# Designing a minibinder against GreA

The target is the bacterial transcription elongation factor GreA: MRIMAKKQISKSGAAKLREELDYLVTVRRAEMAQKLKEARAQGDLSENAEYDEAKNEQAIMEAQIMEIQYTLDNSEIVDDNASIDEVGLGSTIKIKNFRTGKIETLQIVSSNEANFKEGKISDESPIGKGAMKKKVGDNFLIEAPAGELKFEILEISK

The starting design is a 77-residue minibinder: GYFSVDLGDIYIEISDDGNEVLVREGDDPEELEKVELYDYMLKKLTIAQLDRFFVAAEEYAEENGLDAEEYLRRLMQ

Every structure and outcome here comes from structure prediction, and no binding has been measured.

Round 1. The first changes to the binder are K43G/I47E. K43, in helix 1, only grazes target K102, while I47, in helix 2, packs against target I95, N97, E104, I127 and F151 and hydrogen-bonds to E104 through the backbone. The variant is predicted to bind far less tightly than the starting design, our incumbent, and finds no reliable placement. Glutamate probably suits this largely hydrophobic pocket poorly, especially beside the target's acidic E104, though glycine could also loosen helix 1.

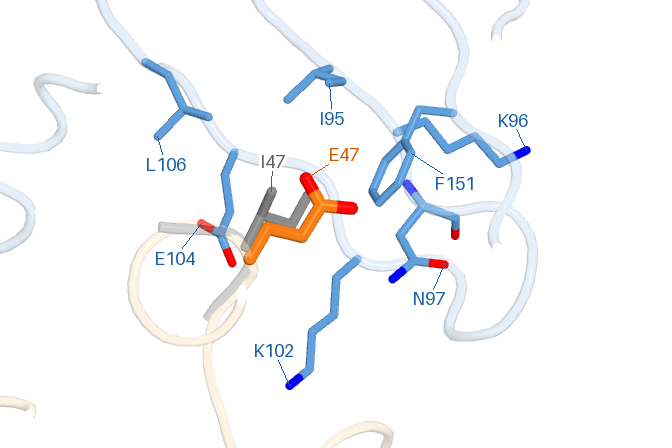
I47E overlaid on the incumbent's pose near target I95, N97, E104 and F151, with the old side chain gray, the new one orange and target residues blue. Each close-up shows one of several predicted models, with close polar atoms joined by dashes; the text goes by what most predictions agree on, which may be fewer bonds.

Round 2. I47D/E69D puts a shorter acid at the pocket position and trims E69, which sits in helix 3 near the like charge of target E143. In silico, this should lower affinity. The binder docks differently, with D47 salt-bridged to target K129 and D69 making no lasting contact. The salt bridge seems poor compensation for the isoleucine's packing.

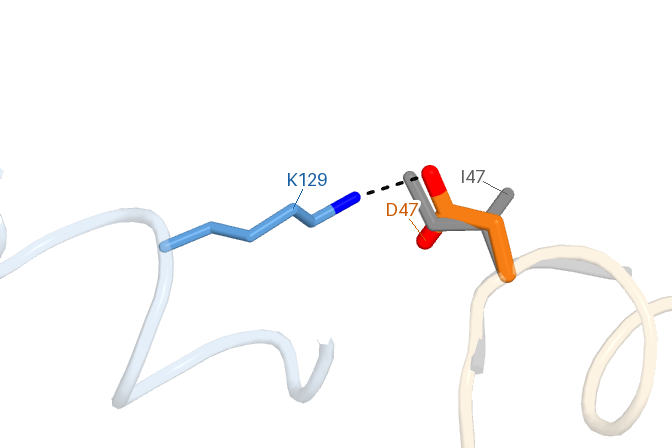
I47D and target K129, with the earlier binder overlaid on the variant's pose.

Round 3. Next comes Y38F/M76F. Y38, in helix 1, hydrogen-bonds to target R99 and rests on A146; M76, in helix 3, lies against target P145. With both phenylalanines in place, predicted binding is about the same as the incumbent's, and neither is kept. F38 packs against target R99, A146 and L149, F76 covers P145 and A146, and binder R73 settles onto P145. The added packing may just offset the lost hydrogen bond.

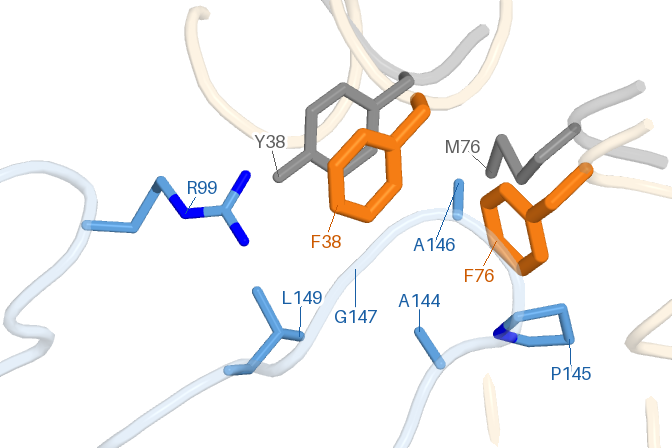
Y38F/M76F with target R99, P145, A146 and L149.

Round 4. L7R/Y38R/L42E/A48V alters Y38 again, along with loop residue L7, which brushes target F116. L42, in helix 1, packs against target R99 and T100, with a backbone hydrogen bond to K102. A48, in helix 2, touches target F116 and makes a backbone hydrogen bond to E104. Affinity will probably fall sharply. E42 forms a salt bridge with target R99, but R38 brings a positive charge beside that same arginine, and R7 has no lasting contact. V48 reaches target L106, F116, G119 and I121 but loses the bond to E104, and binder Q49 leaves F116. Repulsion and the lost backbone bonds are both plausible causes.

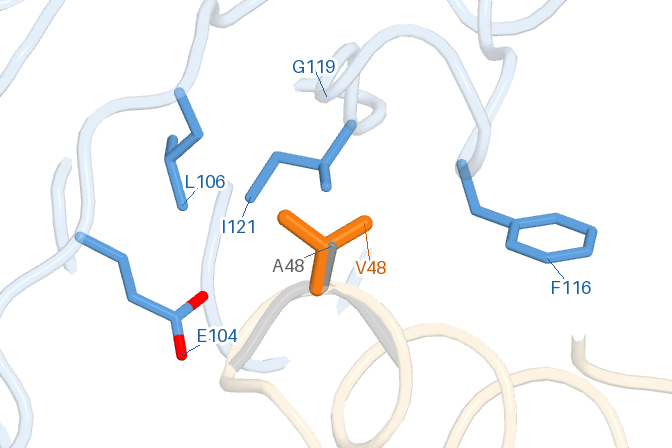
A48V with target E104, L106, F116, G119 and I121.

Round 5. In G8L/L42Y/R52W/R73D, L42 is replaced along with three more peripheral residues: loop residue G8 skims target F116 and K117, R52 in helix 2 leans on F116, and R73 in helix 3 lightly touches P145. The modelled complex is less tight than the incumbent's. Yet L8 packs against target F116 and K117, W52 stays on F116, Y42 meets R99, A146 and L149, and binder I47 gains L106. D73 loses contact, and position 42 lets go of target T100 and K102. These contacts offer no clear explanation.

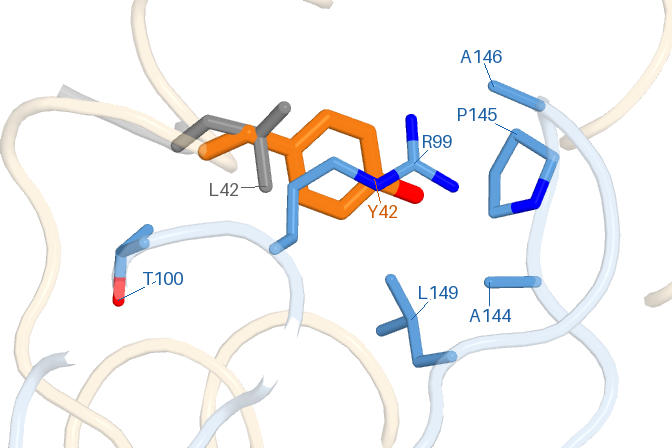
L42Y with target R99, T100, A146 and L149.

Round 6. I47V/D51E makes two conservative changes in helix 2. I47 fills its pocket, and D51, a turn along, packs against target I121 and I127 while hydrogen-bonding to S125 and the backbone of I127. The calculation says affinity should drop steeply, and it yields no dependable complex. Valine may underfill the pocket, or glutamate may overshoot the aspartate's partners. Either would imply a close fit here.

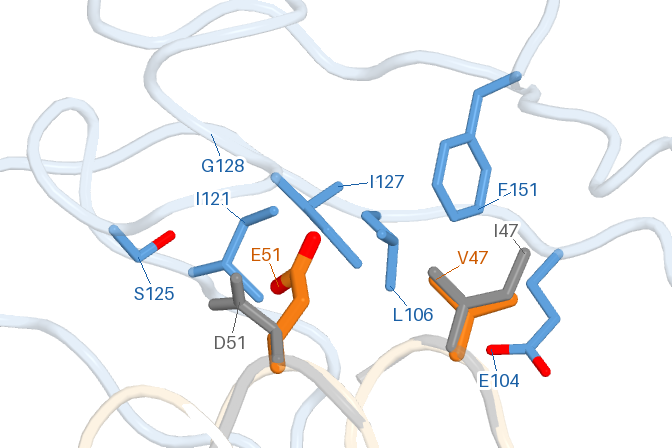
I47V/D51E overlaid on the incumbent's pose near target I121, S125, I127 and F151.

Round 7. D6N/D51T/R52Y/L72Q replaces the hydrogen-bonding D51 and its neighbour R52, which lies on target F116. D6, in strand 1, and L72, in helix 3, only skim target F116 and P145 respectively. With these changes, predicted binding is much weaker than the incumbent's, and the docking is unresolved. I suspect D51T, since threonine lacks a carboxylate to accept both hydrogen bonds, but the others cannot be excluded.

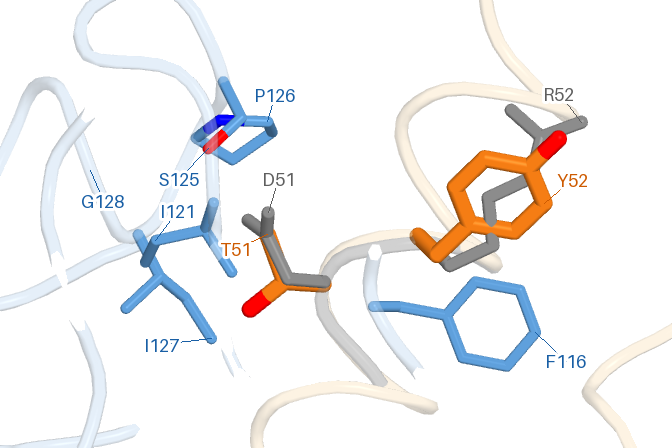
D51T/R52Y overlaid on the incumbent's pose near target F116, S125 and I127.

Round 8. Y38I/L45Q/F54Y/E69G revisits Y38, beside target R99, and E69, near target E143. Loop residue L45 has a backbone hydrogen bond to target K102, and F54, in helix 2, packs against target P126 and L149. Affinity is likely to decrease greatly. The binder adopts another pose: I38 touches target L149, Y54 moves to P145, Q45 grazes E124 through P126, and G69 has no steady partner. Losing the ring at 38 or adding a hydroxyl at 54 could each disturb the original packing.

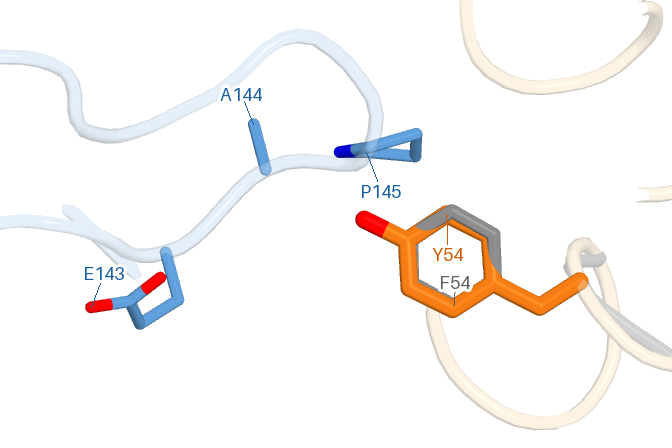
F54Y with target E143, A144 and P145, the earlier binder overlaid on the variant's pose.

Round 9. Y38E/T46H/D51I/M76W spans the interface, from Y38 at target R99 and loop residue T46 on target E104 to D51 at target S125 and M76 on target P145. This variant is computed to bind far less tightly than the incumbent, with no trustworthy pose. Isoleucine cannot make the side-chain hydrogen bonds of D51, which is a likely contributor, although nothing separates it from the other changes.

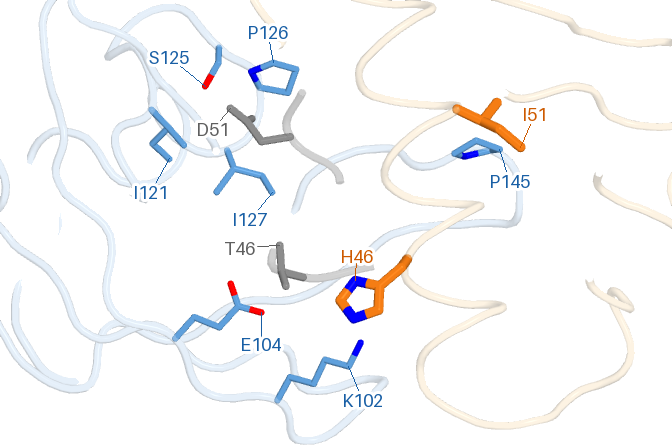
D51I/T46H overlaid on the incumbent's pose near target E104, I121, S125 and I127.

Round 10. K43Q/I47M/A48Y/V55I changes the pocket residue I47, A48 against target F116, K43 at the edge of target K102, and V55, which sits in helix 2 on target S125. In silico, affinity should be much lower. No convincing arrangement emerges. Tyrosine may be too large where A48 brings the backbone close to target E104, and flexible methionine may not reproduce the branched shape of isoleucine.

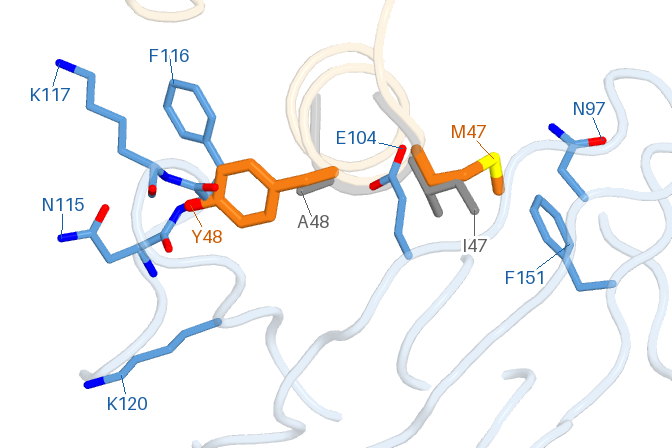
I47M/A48Y overlaid on the incumbent's pose near target N97, E104, F116 and F151.

Round 11. E31A/E69D pairs E31, in strand 4 and without a steady target contact, with E69, near target E143. With these in place, modelled binding is essentially unchanged, and the incumbent stays. Neither new residue holds a contact. Easing the like-charge approach apparently buys little, and this tolerance of E69D points to I47D as the trouble in round 2.

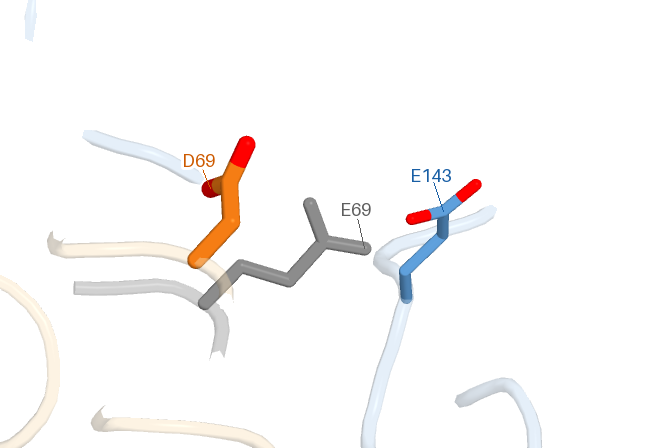
E69D with target E143.

Round 12. F3D/L7A/I47E/D51E alters both I47 in its pocket and D51 at target S125 and I127. F3, in strand 1, has no regular target partner, and L7 just brushes target F116. Affinity will probably decrease a great deal, and the binder cannot be placed with confidence. Charging the pocket while lengthening residue 51 seems explanation enough, though losing F3 might also unsettle the binder's fold.

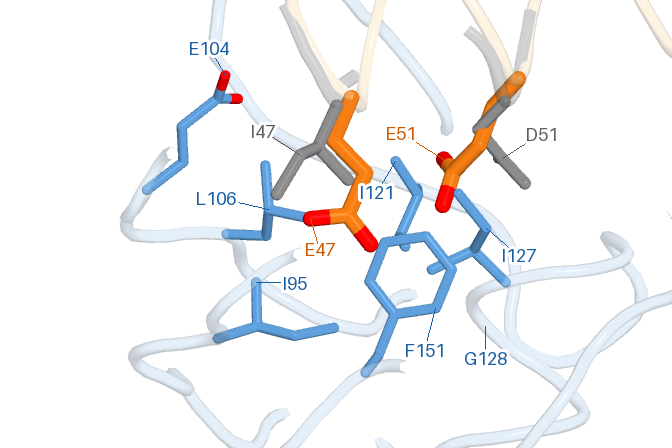
I47E/D51E overlaid on the incumbent's pose near target I95, E104, I121, I127 and F151.

Round 13. Y38F/L42A changes two residues a turn apart in helix 1: Y38, hydrogen-bonded to target R99, and L42, lying against target R99 and T100. The complex is predicted to be tighter than the incumbent's, and both changes are carried forward. A42 keeps only target R99, while F38 spreads across R99, A144 and the stretch from A146 to L149. Binder I47 gains target L106, and binder L50 gains L149 and F151. The L45 bond to target K102, the F54 contact with target L149 and the E69 approach to target E143 disappear. Since Y38F brought no net gain alongside M76F in round 3, the smaller residue at 42 may be what lets the ring settle in.

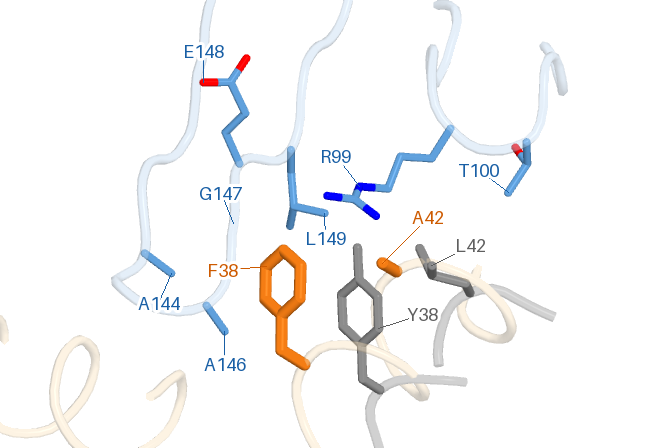
Y38F/L42A with target R99, T100, A144 and A146 through L149.

Round 14. F38Y/M76F restores the hydroxyl to that ring and replaces M76, which now packs against target A144 and shares a backbone hydrogen bond with A146. By the calculation, this should lower affinity relative to the new incumbent. Y38 hydrogen-bonds to target R99 and the E148 backbone but leaves A144 and A146, and F76 only skims A146. Binder F54 trades target I127 for L149, and binder E58 leaves target P126. The new hydrogen bonds seem not to repay the lost contacts with the target's loop.

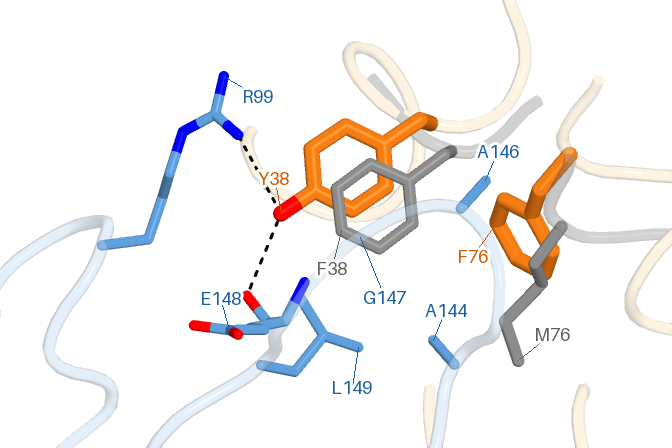
F38Y/M76F with target R99, A144, A146, E148 and L149.

Round 15. V21I/D28N/E30M/M76F combines the same change at M76, against target A144 and A146, with three strand positions that have no steady target contact. With this set, predicted binding is stronger than the incumbent's, and all four are kept. F76 preserves the methionine's packing and backbone bond, and the strand residues stay out of contact. Binder D39 gains a salt bridge to target R99 and F54 regains target L149, while L50 leaves target F151 and Q77 leaves target P145. No single change can take the credit, but F38Y now looks the likelier liability in round 14.

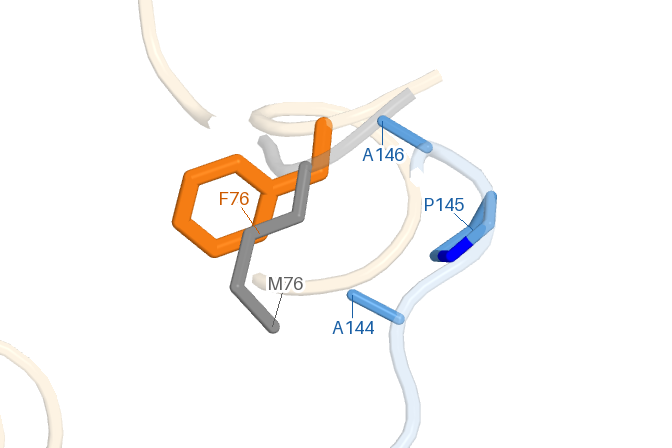
M76F with target A144, P145 and A146.

Round 16. Q49G/L50G/R73K/F76Q acts on helix 2, where Q49 touches target F116 and L50 touches target L149, and on helix 3, where R73 and F76 meet the target's A144 to A146 segment. Affinity is expected to decrease markedly. No well-defined complex results. Consecutive glycines remove packing and probably destabilize the helix carrying I47 and D51, while glutamine gives up the aromatic surface at 76.

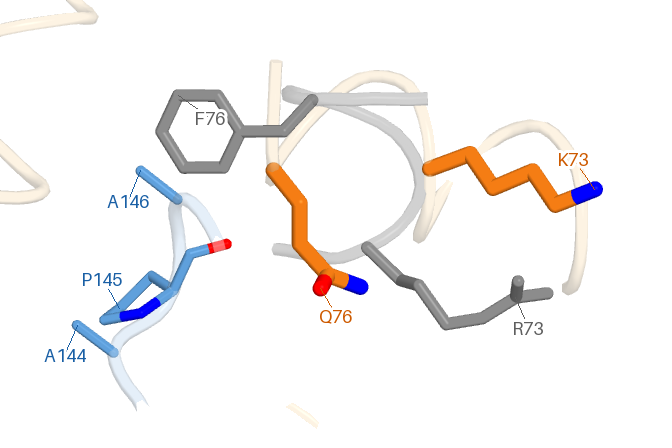
F76Q/R73K with target A144, P145 and A146.

Round 17. A42L/I47E returns leucine to the position where A42 touches target R99 and replaces I47, whose pocket now includes target L106. The variant is predicted to bind much less tightly than the incumbent, and its position is uncertain. Leucine allowed a defined complex in the starting design, so the pocket glutamate is the stronger suspect, consistent with rounds 1 and 12.

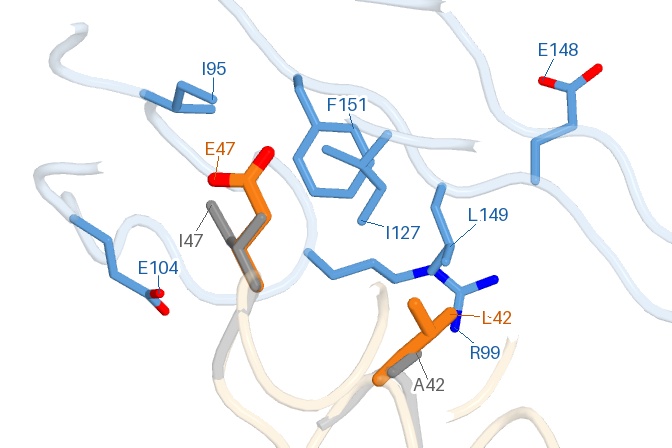
I47E/A42L overlaid on the incumbent's pose near target I95, R99, E104, I127 and F151.

Round 18. A42N/K43F/D51S/F54Y changes A42 on target R99, K43 grazing target T100, D51 at target S125 and I127, and F54 against target P126, I142 and L149. In silico, affinity should fall substantially. The pose shifts. N42 hydrogen-bonds to target N97, and F43 packs against T100 with a backbone bond to K102. However, S51 keeps target I121 and S125 but loses I127, and Y54 loses I142. Binder F38, T46 and I47 let go of target E148, E104 and N97 respectively. Gains at the rim apparently cannot make up for a loosened centre.

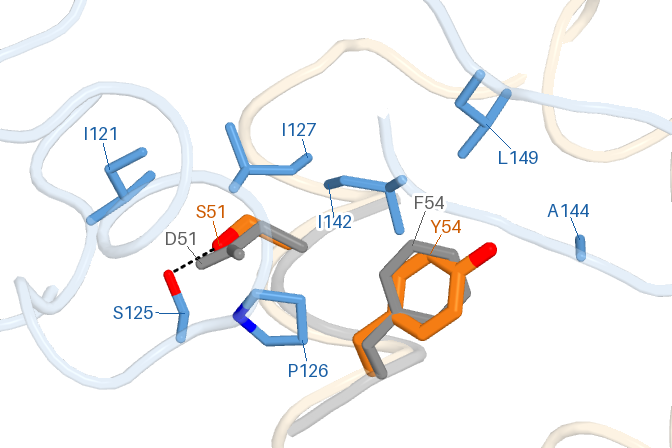
D51S/F54Y with target I121, S125, P126, I127, I142 and L149.

The best design overall comes from round 15 and carries V21I/D28N/E30M/Y38F/L42A/M76F. It is predicted to bind far better than the start, with a confidently modelled interface: GYFSVDLGDIYIEISDDGNEILVREGDNPMELEKVELFDYMAKKLTIAQLDRFFVAAEEYAEENGLDAEEYLRRLFQ

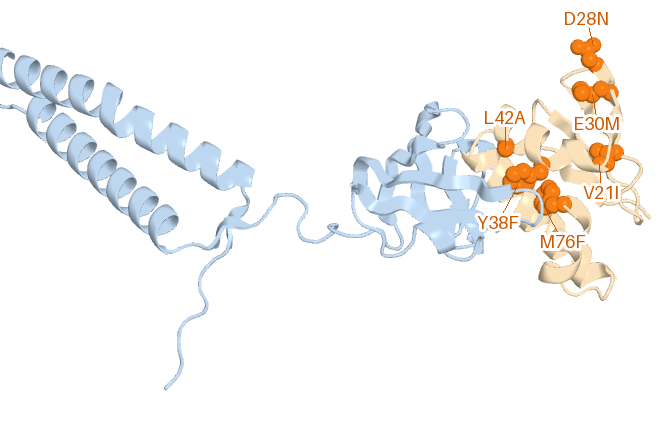
The final complex, with the target pale blue, the binder pale orange and side chains that differ from the start as orange spheres.

For GreA, the predictions favor a binder centred on helix 2. Position 47 wants isoleucine in the pocket formed by target I95, N97, E104, L106, I127 and F151, and position 51 wants aspartate to hydrogen-bond with target S125 and the I127 backbone. Every variant altering either fares worse, though always with other changes present. Between them, a small A48 keeps its backbone bond to target E104, and L50 and F54 supply hydrophobic packing against target L149.

On the flank, the predictions prefer phenylalanine at 38 against the target's A144 to L149 stretch, paired with alanine at 42, while D39 answers the charge of target R99. At 76, either methionine or phenylalanine can pack against target A144. They argue against acids at 47, a longer or uncharged residue at 51, glycines within helix 2, a positive charge beside target R99, and hydroxyls on the rings at 38 and 54, with the caveat that these were all tried in combination with other changes.